Fitting a minibinder to the RelE toxin

How can a small protein grip a surface that mixes greasy side chains with charged and polar ones? Covering nonpolar groups is generally favorable, but a polar group that loses its water needs a new partner. Our target, the addiction module toxin RelE from Coriobacteriia, poses this problem at a site built from helices, strand and loop.

Target sequence: MYEVVFYERANGRAPAQEFLDSLPIRLREKTLRSLMLLQELGPQLRGEETEHIRDGLFELRTKFGSDITRVFYFFFVGQKIVVTGGFIKKSQKTPRREIERALRCKRDWEEAHCEDA

Starting binder, 84 residues: QKEVPALALQWRAAGKSKLAIWDRDGELRAYFISRDASSSAPSIYTSDPDSDLQVVSAEGDTVRLRNRRTGKTYVFRDGKLYEE

The predicted pose of the binder on its target:
């Protein structure tokens, strides 16, 4: 079973936690349940709920009614799943800006934890 | 004491260990218990204001909970939920 860790900025804020706290309770519950499946299955999670974006960044998708959350994550040494953040989908495609933001978080995490690798 | 089939997610964020628990039958909504990760202090649990479950006490790795909607009490230990 994987350990789920939320990426933190230097000031201690966790964008993924802030995203979850911003959600209506029912959508938050569904998104947390998707994260629970990810914790349990790790790389074995398949189907429409996850997608590899690029450079080891993955997207976890949760649908509730007409709302879709997208949560970015990547795998790290020591059986860790690092969650960088998320957003509510407003269009059919994930904006490049959101992907680039998540990749910056991934690079920041990897640089800060390179000794652990 | 009877085990309640439950789903749980644990994660770390903002210097705290976080826990969400659901029962399988959907009687409990999402609930959120934050614990200070400090190893030198007693664990402090905070119930999410939107949660049906409120923390009554915490002793070591055992957390006692009360459902504020039904009045039922529970014990969470060893990753499992039990009805008292």
């Amino acid at each position: 079973m994987y350990e789920v860790v939320f990426y933190e900025r230097a000031n201690g804020r966790a964008p993924a936690q802030e995203f979850l706290d911003s959600l209506p309770i029912r959508l938050r519950e569904k998104t947390l349940r998707s994260l629970m499946l990810l914790q349990e299955l790790g790389p074995q999670l398949r189907g429409e709920e996850t997608e590899h974006i690029r450079d080891g960044l993955f997207e976890l998708r949760t649908k509730f009614g007409s709302d879709i959350t997208r949560v970015f994550y990547f795998f790290f040494v020591g059986q860790k799943i690092v969650v960088t953040g998320g957003f509510i989908k407003k269009s059919q495609k994930t904006p490049r800006r959101e992907i680039e933001r998540a990749l910056r978080c991934k690079r920041d995490w990897e640089e800060a934890h390179c000794e652990d690798a | 004491q009877k085990e309640v089939p439950a789903l749980a997610l644990q994660w770390r964020a903002a210097g705290k260990s976080k826990l969400a628990i659901w029962d399988r039958d959907g009687e409990l909504r999402a609930y959120f218990i934050s614990r200070d990760a400090s190893s030198s202090a007693p664990s402090i649990y905070t119930s999410d204001p939107d949660s049906d479950l409120q923390v009554v006490s915490a002793e070591g790795d055992t957390v006692r909970l009360r459902n504020r909607r039904t009045g039922k009490t529970y014990v969470f230990r060893d990753g499992k939920l039990y009805e008292e």

All structures here are models, and every verdict on binding is a prediction drawn from the modeled interface, not a measurement.

The binder lays its first strand along the site. Its R12 makes backbone-to-backbone hydrogen bonds with target V4 and F6, and the loop that follows reaches target E8. The second and third strands meet a target helix around E29, L32 and R33. Each mutant carries one change to the binder and is compared with the baseline, the best design so far.

Problem. Binder L9, in the first strand, rests against target L35, M36 and Q39. What does L9→P do?

Solution. It is predicted to impair binding severely, and the mutant has no reliable placement on the target. Proline lacks both leucine's reach and a backbone NH, so it probably gives up nonpolar contact while distorting the strand. The baseline stands.

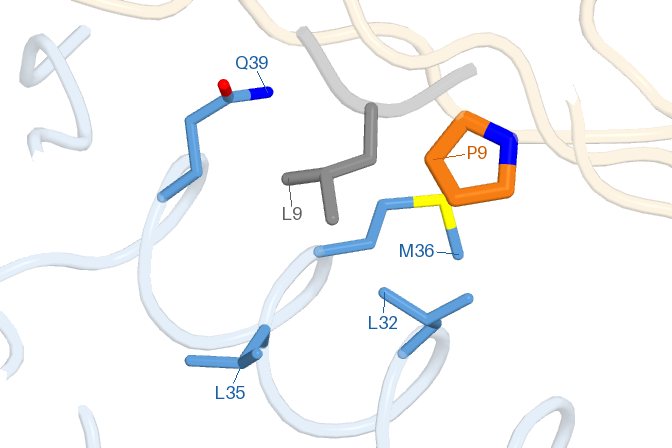
L9→P laid onto the baseline pose near target L32, L35, M36 and Q39, with the old side chain gray, the new one orange and target residues blue. Only one of the repeated predictions is pictured each time, with dashes for its possible hydrogen bonds; a bond that most other predictions lack is treated as absent in the text.

Problem. Binder A14, in the loop after that strand, hydrogen-bonds through its backbone to target E8. How does A14→V fare?

Solution. This mutant is a far poorer predicted binder, with an uncertain position on the target. The loop may lack room for anything larger than a methyl group. Alanine stays.

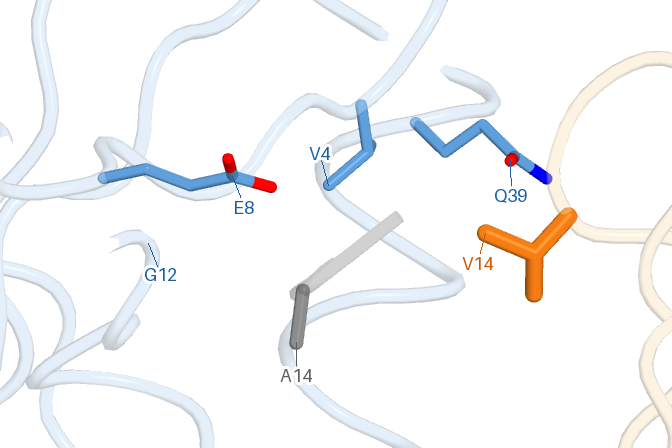
A14→V laid onto the baseline pose, with target V4, E8, G12 and Q39.

Problem. Binder F32, in the third strand, makes no consistent contact with the target. What follows from F32→L?

Solution. Predicted binding is essentially unchanged. Leucine does not engage the target either, and one hydrophobic residue seems to serve about as well as the other. The baseline keeps F32.

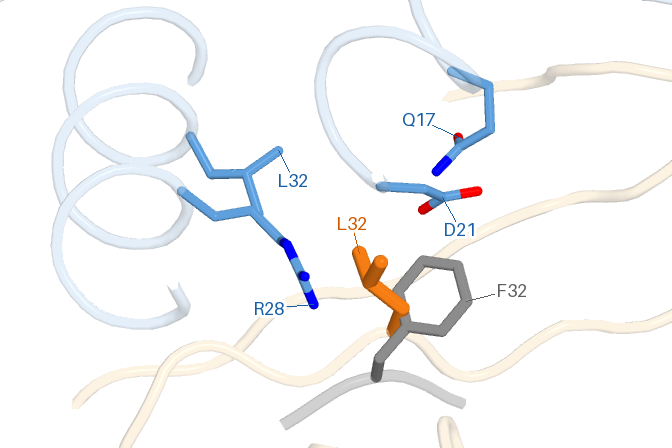
F32→L, with target Q17, D21, R28 and L32.

Problem. Binder A13, in the first strand, sits against target F6 and Q17. What is the effect of A13→L?

Solution. The change is predicted to impair binding, and the model cannot place the mutant with confidence. Alanine probably fills a shallow space in which leucine would crowd the target. The change is dropped.

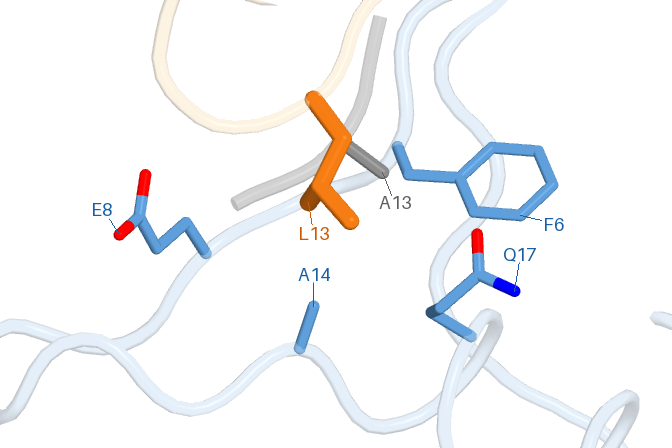
A13→L, with target F6, E8, A14 and Q17.

Problem. Binder Q10, in the first strand, only grazes target V4 and Q39. What happens with Q10→M?

Solution. Predicted binding stays about level. M10 makes a backbone hydrogen bond to target Q39, but this brings no clear advantage. The glutamine amide appears dispensable, though Q10 remains in the baseline.

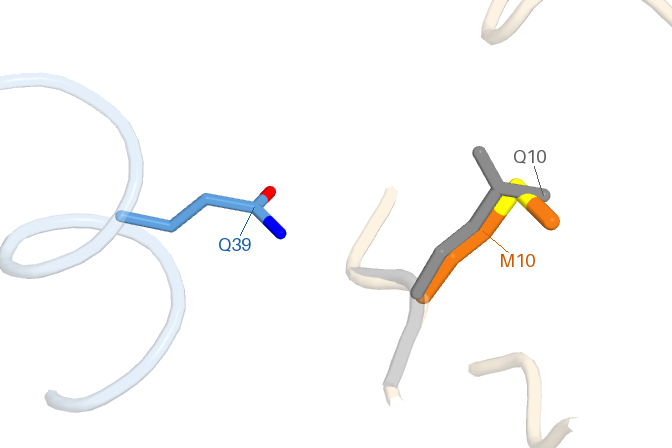
Q10→M, with target Q39.

Problem. Return to binder L9 and its contacts with target L35, M36 and Q39. How does L9→D compare with the baseline?

Solution. It is a much poorer predicted binder, and no dependable pose emerges. Aspartate would put a charge against a largely nonpolar patch, at a high cost in lost water contacts. Together with the proline result, this suggests a need for a hydrophobic side chain that suits a strand. L9 stays.

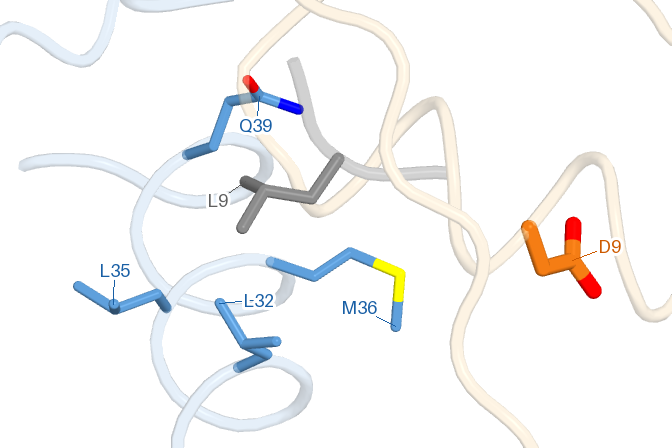
L9→D laid onto the baseline pose, with target L32, L35, M36 and Q39.

Problem. Binder W22, in the second strand, lies against target L32 and R33. What does W22→Y do?

Solution. The swap is predicted to impair binding greatly, leaving the arrangement of the complex uncertain. Tyrosine is still aromatic, but its single ring probably covers less of the helix than tryptophan's fused pair. The baseline is unchanged.

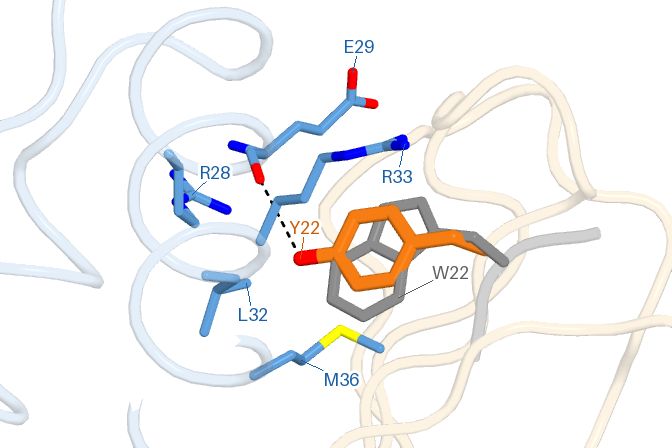
W22→Y, with target R28, E29, L32, R33 and M36.

Problem. Binder K18, in the second strand, makes only glancing contact with target Q17. What is the effect of K18→Y?

Solution. The mutant is a far better predicted binder and becomes the baseline. Y18 settles against target Q17, plausibly because a flat ring gives the glutamine a firmer surface than a flexible lysine does. The first strand also adjusts. Binder A8 gains a backbone hydrogen bond to target Q39, and binder L9 reaches target V4, which binder W11 leaves. The backbone hydrogen bonds from binder R12 to target F6 and from binder G15 to target E8 disappear, so the gain may reflect this whole resettling.

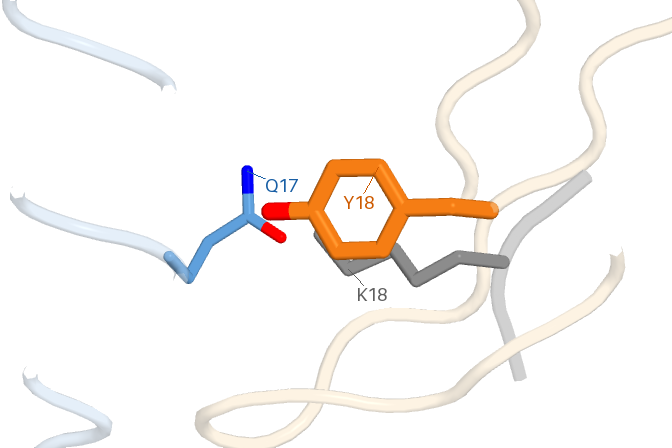
K18→Y, with target Q17.

Problem. In this baseline, binder A13 still touches target F6 and Q17. What follows from A13→G?

Solution. Predicted binding is much poorer. G13 loses those contacts and merely brushes target E8. Removing the methyl probably leaves a gap and loosens the strand. With leucine also unfavorable, the space appears to suit alanine, which stays.

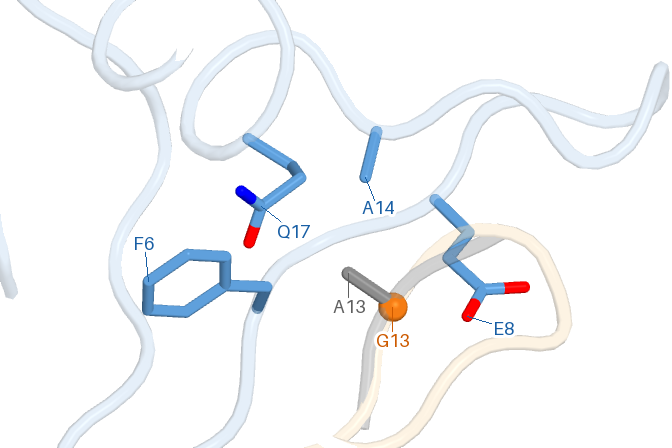
A13→G, with target F6, E8, A14 and Q17.

Problem. Binder L7, in the first strand, leans on target M36. How does L7→F fare?

Solution. It is predicted to improve binding. F7 keeps the M36 contact and extends to target E40. Aromatic rings pair well with methionine, and the broader side chain probably covers more of this helix. The baseline now carries F7 and Y18.

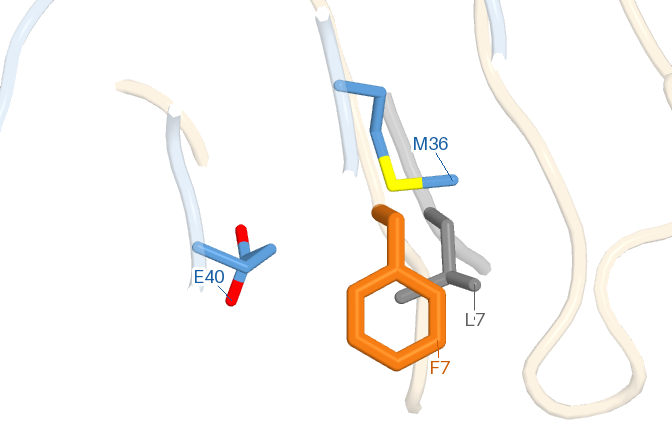
L7→F, with target M36 and E40.

Problem. Binder A14 retains its backbone hydrogen bond to target E8. What happens with A14→P?

Solution. The result is a far poorer predicted binder. P14 touches target E8, G12, R13 and A14, but the hydrogen bond is gone, and proline has no NH to donate. Binder F7 also loses target E40, and binder A13 loses target F6. As with valine, added bulk may be displacing the loop. The change is dropped.

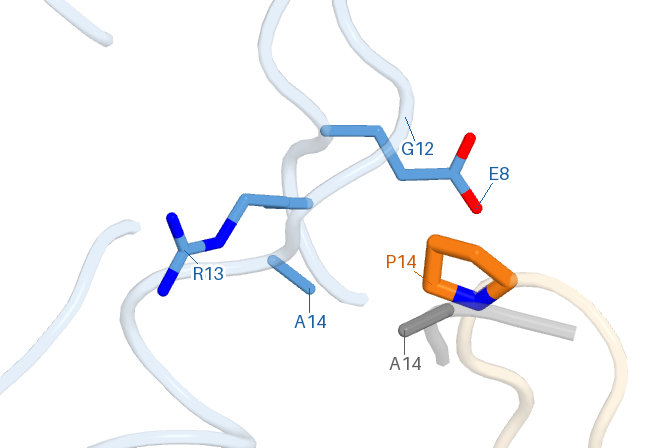
Binder A14→P, with target E8, G12, R13 and A14.

Problem. Binder A8, in the first strand, makes a backbone hydrogen bond to target Q39. What does A8→L do?

Solution. This change is predicted to improve binding greatly. L8 keeps the same hydrogen bond and adds no contact of its own. Elsewhere, binder Y31 meets target E29, binder D48 forms a salt bridge with target R28, and binder D50 rests on target I25, while binder A13 loses target F6. Leucine favors strands more than alanine does and may steady the binder's fold, but the local contacts do not explain the gain. L8 joins F7 and Y18 in the baseline.

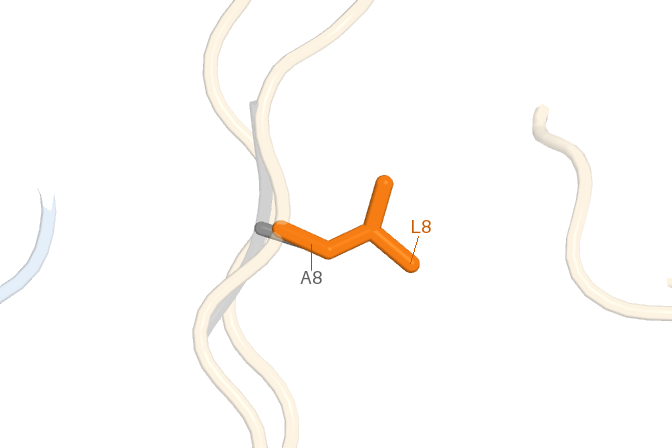
A8→L, with no target residue close enough to be drawn.

Problem. Binder A14 still meets target E8 through a backbone hydrogen bond. How does A14→Y compare?

Solution. It is predicted to impair binding sharply. Y14 keeps the bond and adds contact with target R13, A14 and Q17, while binder L9 gains target L32 and binder Y31 gains target I25. However, binder F7 loses target E40, binder L28 loses target E29, and binder G26 loses its backbone hydrogen bond to target R33. Keeping the E8 bond is evidently not enough. Valine, proline and tyrosine all exceed alanine in size, and each may push the binder out of its fit. Alanine stays.

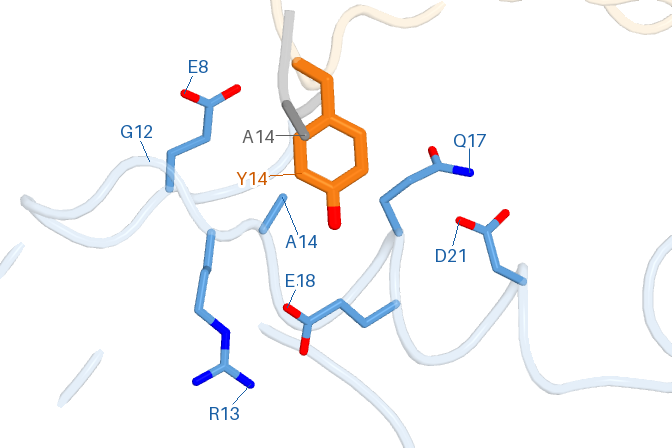
Binder A14→Y, with target E8, G12, R13, A14, Q17, E18 and D21.

Problem. Binder A13 now rests on target Q17 alone. What is the effect of A13→P?

Solution. The mutant is a much poorer predicted binder and finds no trustworthy pose. Proline's ring and restricted backbone probably disturb a strand position where the fit is already close. The baseline stands.

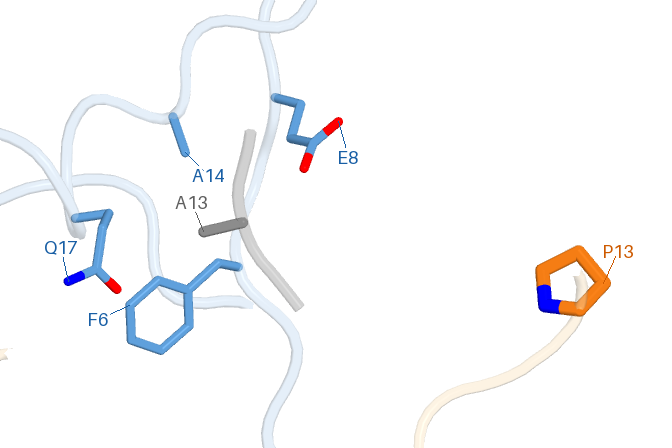
A13→P laid onto the baseline pose, with target F6, E8, A14 and Q17.

Problem. Binder Y18 lies against target Q17. What follows from Y18→D?

Solution. A large loss in binding is predicted, and the mutant's placement is uncertain. Short, charged aspartate offers no broad face to the glutamine. Tyrosine outdoes both lysine and aspartate here, which points to the value of its ring. Y18 is kept.

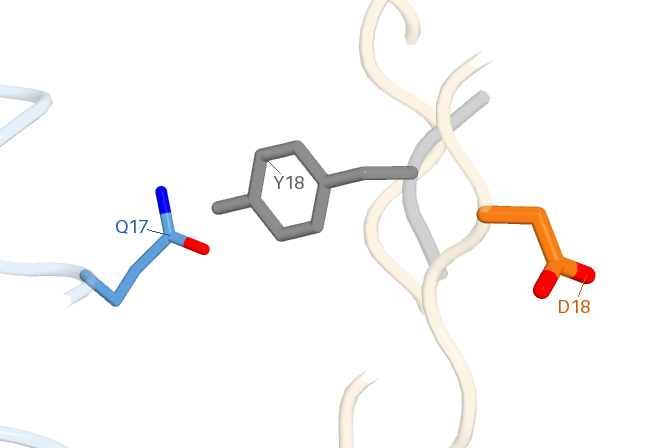
Y18→D, with target Q17.

Problem. The baseline has acquired F7 and L8 since glycine was tried at binder A13, which touches target Q17. How does A13→G fare in this setting?

Solution. Again it is predicted to impair binding severely. G13 only skims target F6 and E8. Binder L9 gains target L32, binder W11 regains target V4, and binder R12 forms a salt bridge with target E3. Against that, binder F7, G26 and Y31 lose their contacts with target E40, R33 and E29, respectively. The methyl seems to help seat the whole binder, and A13 remains.

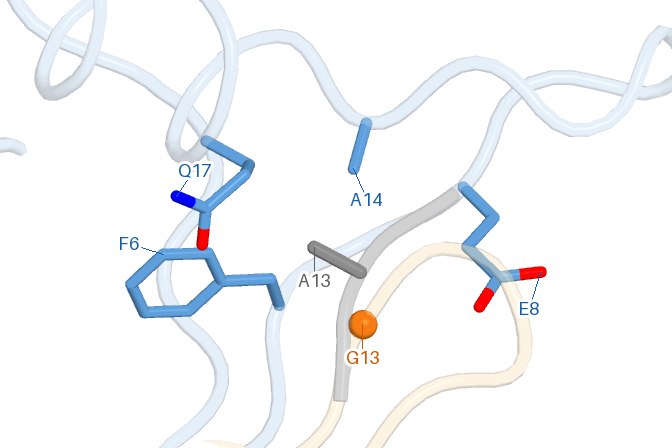
A13→G in the later baseline, with target F6, E8, A14 and Q17.

Problem. Binder W11, in the first strand, contacts target F6 and L32 and hydrogen-bonds to target Q17. What does W11→E do?

Solution. It gives a far poorer predicted binder that cannot be placed reliably. Tryptophan suits this mixed spot because it combines a wide nonpolar face with a hydrogen-bond donor. Glutamate offers neither and would probably bury a charge beside hydrophobic residues. W11 stays.

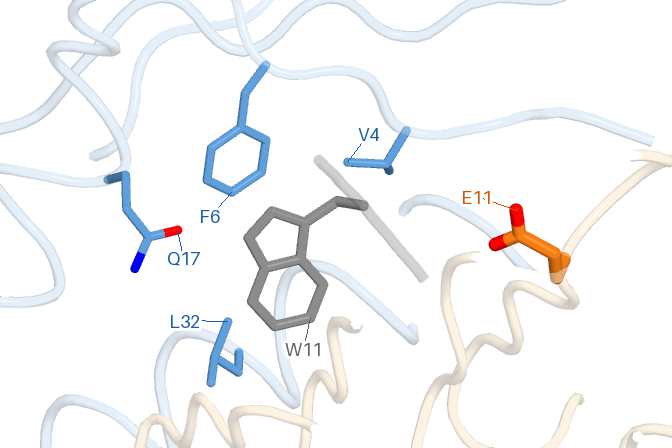
W11→E laid onto the baseline pose, with target V4, F6, Q17 and L32.

Problem. Binder Q10 now has just a faint contact with target V4. What happens with Q10→R?

Solution. The change is predicted to impair binding greatly. R10 touches V4 just as lightly, but binder Y31 loses target E29 and binder S51 loses target I25. The local contacts do not account for this. Since methionine was tolerated in an earlier baseline, arginine's charge or size may act indirectly. The baseline keeps Q10.

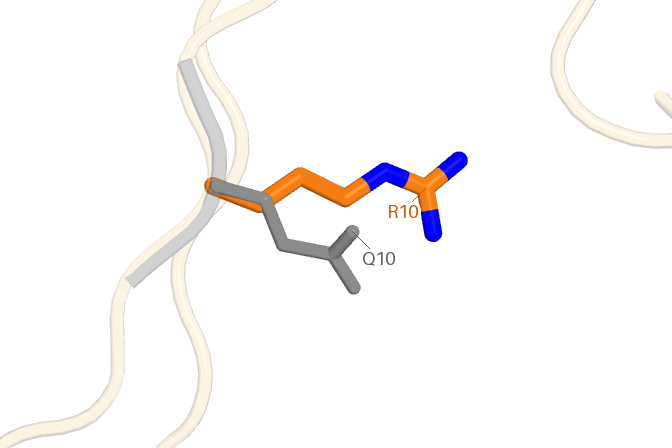
Q10→R, with no target residue close enough to be drawn.

Problem. Binder W22 now spans target L32, R33 and M36. How does W22→F compare?

Solution. This mutant is a much poorer predicted binder. F22 touches the same residues, yet binder Y31 loses target E29, binder D50 loses target I25, and the salt bridge from binder D48 to target R28 disappears. Tyrosine was also unfavorable, so tryptophan's larger ring system may hold the binder at an angle that permits these contacts. W22 stays.

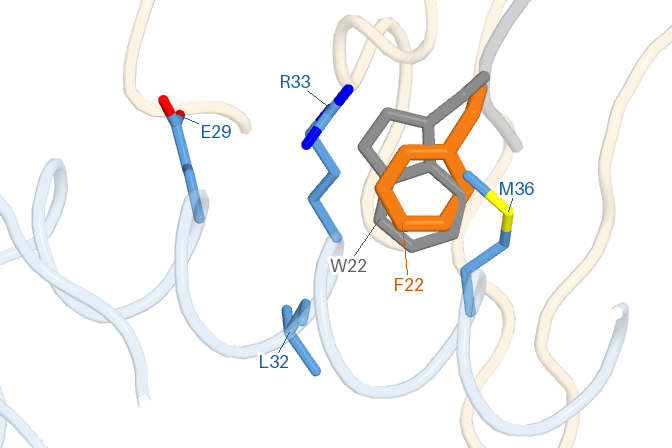
W22→F, with target E29, L32, R33 and M36.

The best design overall carries L7→F, A8→L and K18→Y. It is a far better predicted binder than the starting design, and its interface is modeled with confidence.

Final binder: QKEVPAFLLQWRAAGKSYLAIWDRDGELRAYFISRDASSSAPSIYTSDPDSDLQVVSAEGDTVRLRNRRTGKTYVFRDGKLYEE

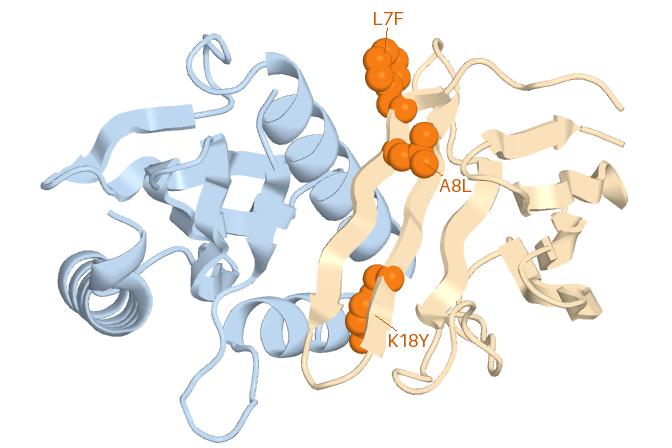
The final complex, with the target pale blue, the binder pale orange and the side chains that differ from the start shown as orange spheres.

What does this target want from a binder? The predictions favor broad hydrophobic side chains over its nonpolar patch: F7 on target M36 and E40, L9 on target V4, L35, M36 and Q39, and W22 on target L32, R33 and M36. They favor tryptophan at binder position 11, covering target F6 and L32 while hydrogen-bonding to target Q17, and tyrosine at position 18 against that same glutamine. Alanine is preferred at binder positions 13 and 14, where space seems tight, and leucine at position 8, apparently for indirect reasons.

Backbone hydrogen bonds from binder L8, A14 and G26 reach target Q39, E8 and R33. Binder L28, Y31, D48, D50 and S51 extend the modeled interface along target I25, R28 and E29, although none of these was changed directly.

The predictions argue against proline at binder positions 9, 13 and 14, acidic residues at 9, 11 and 18, arginine at 10, glycine at 13, added bulk at 13 or 14, and a smaller ring at 22. Above all, they favor changes that preserve the fit across the whole site, since extra contacts at one residue can come with losses far away.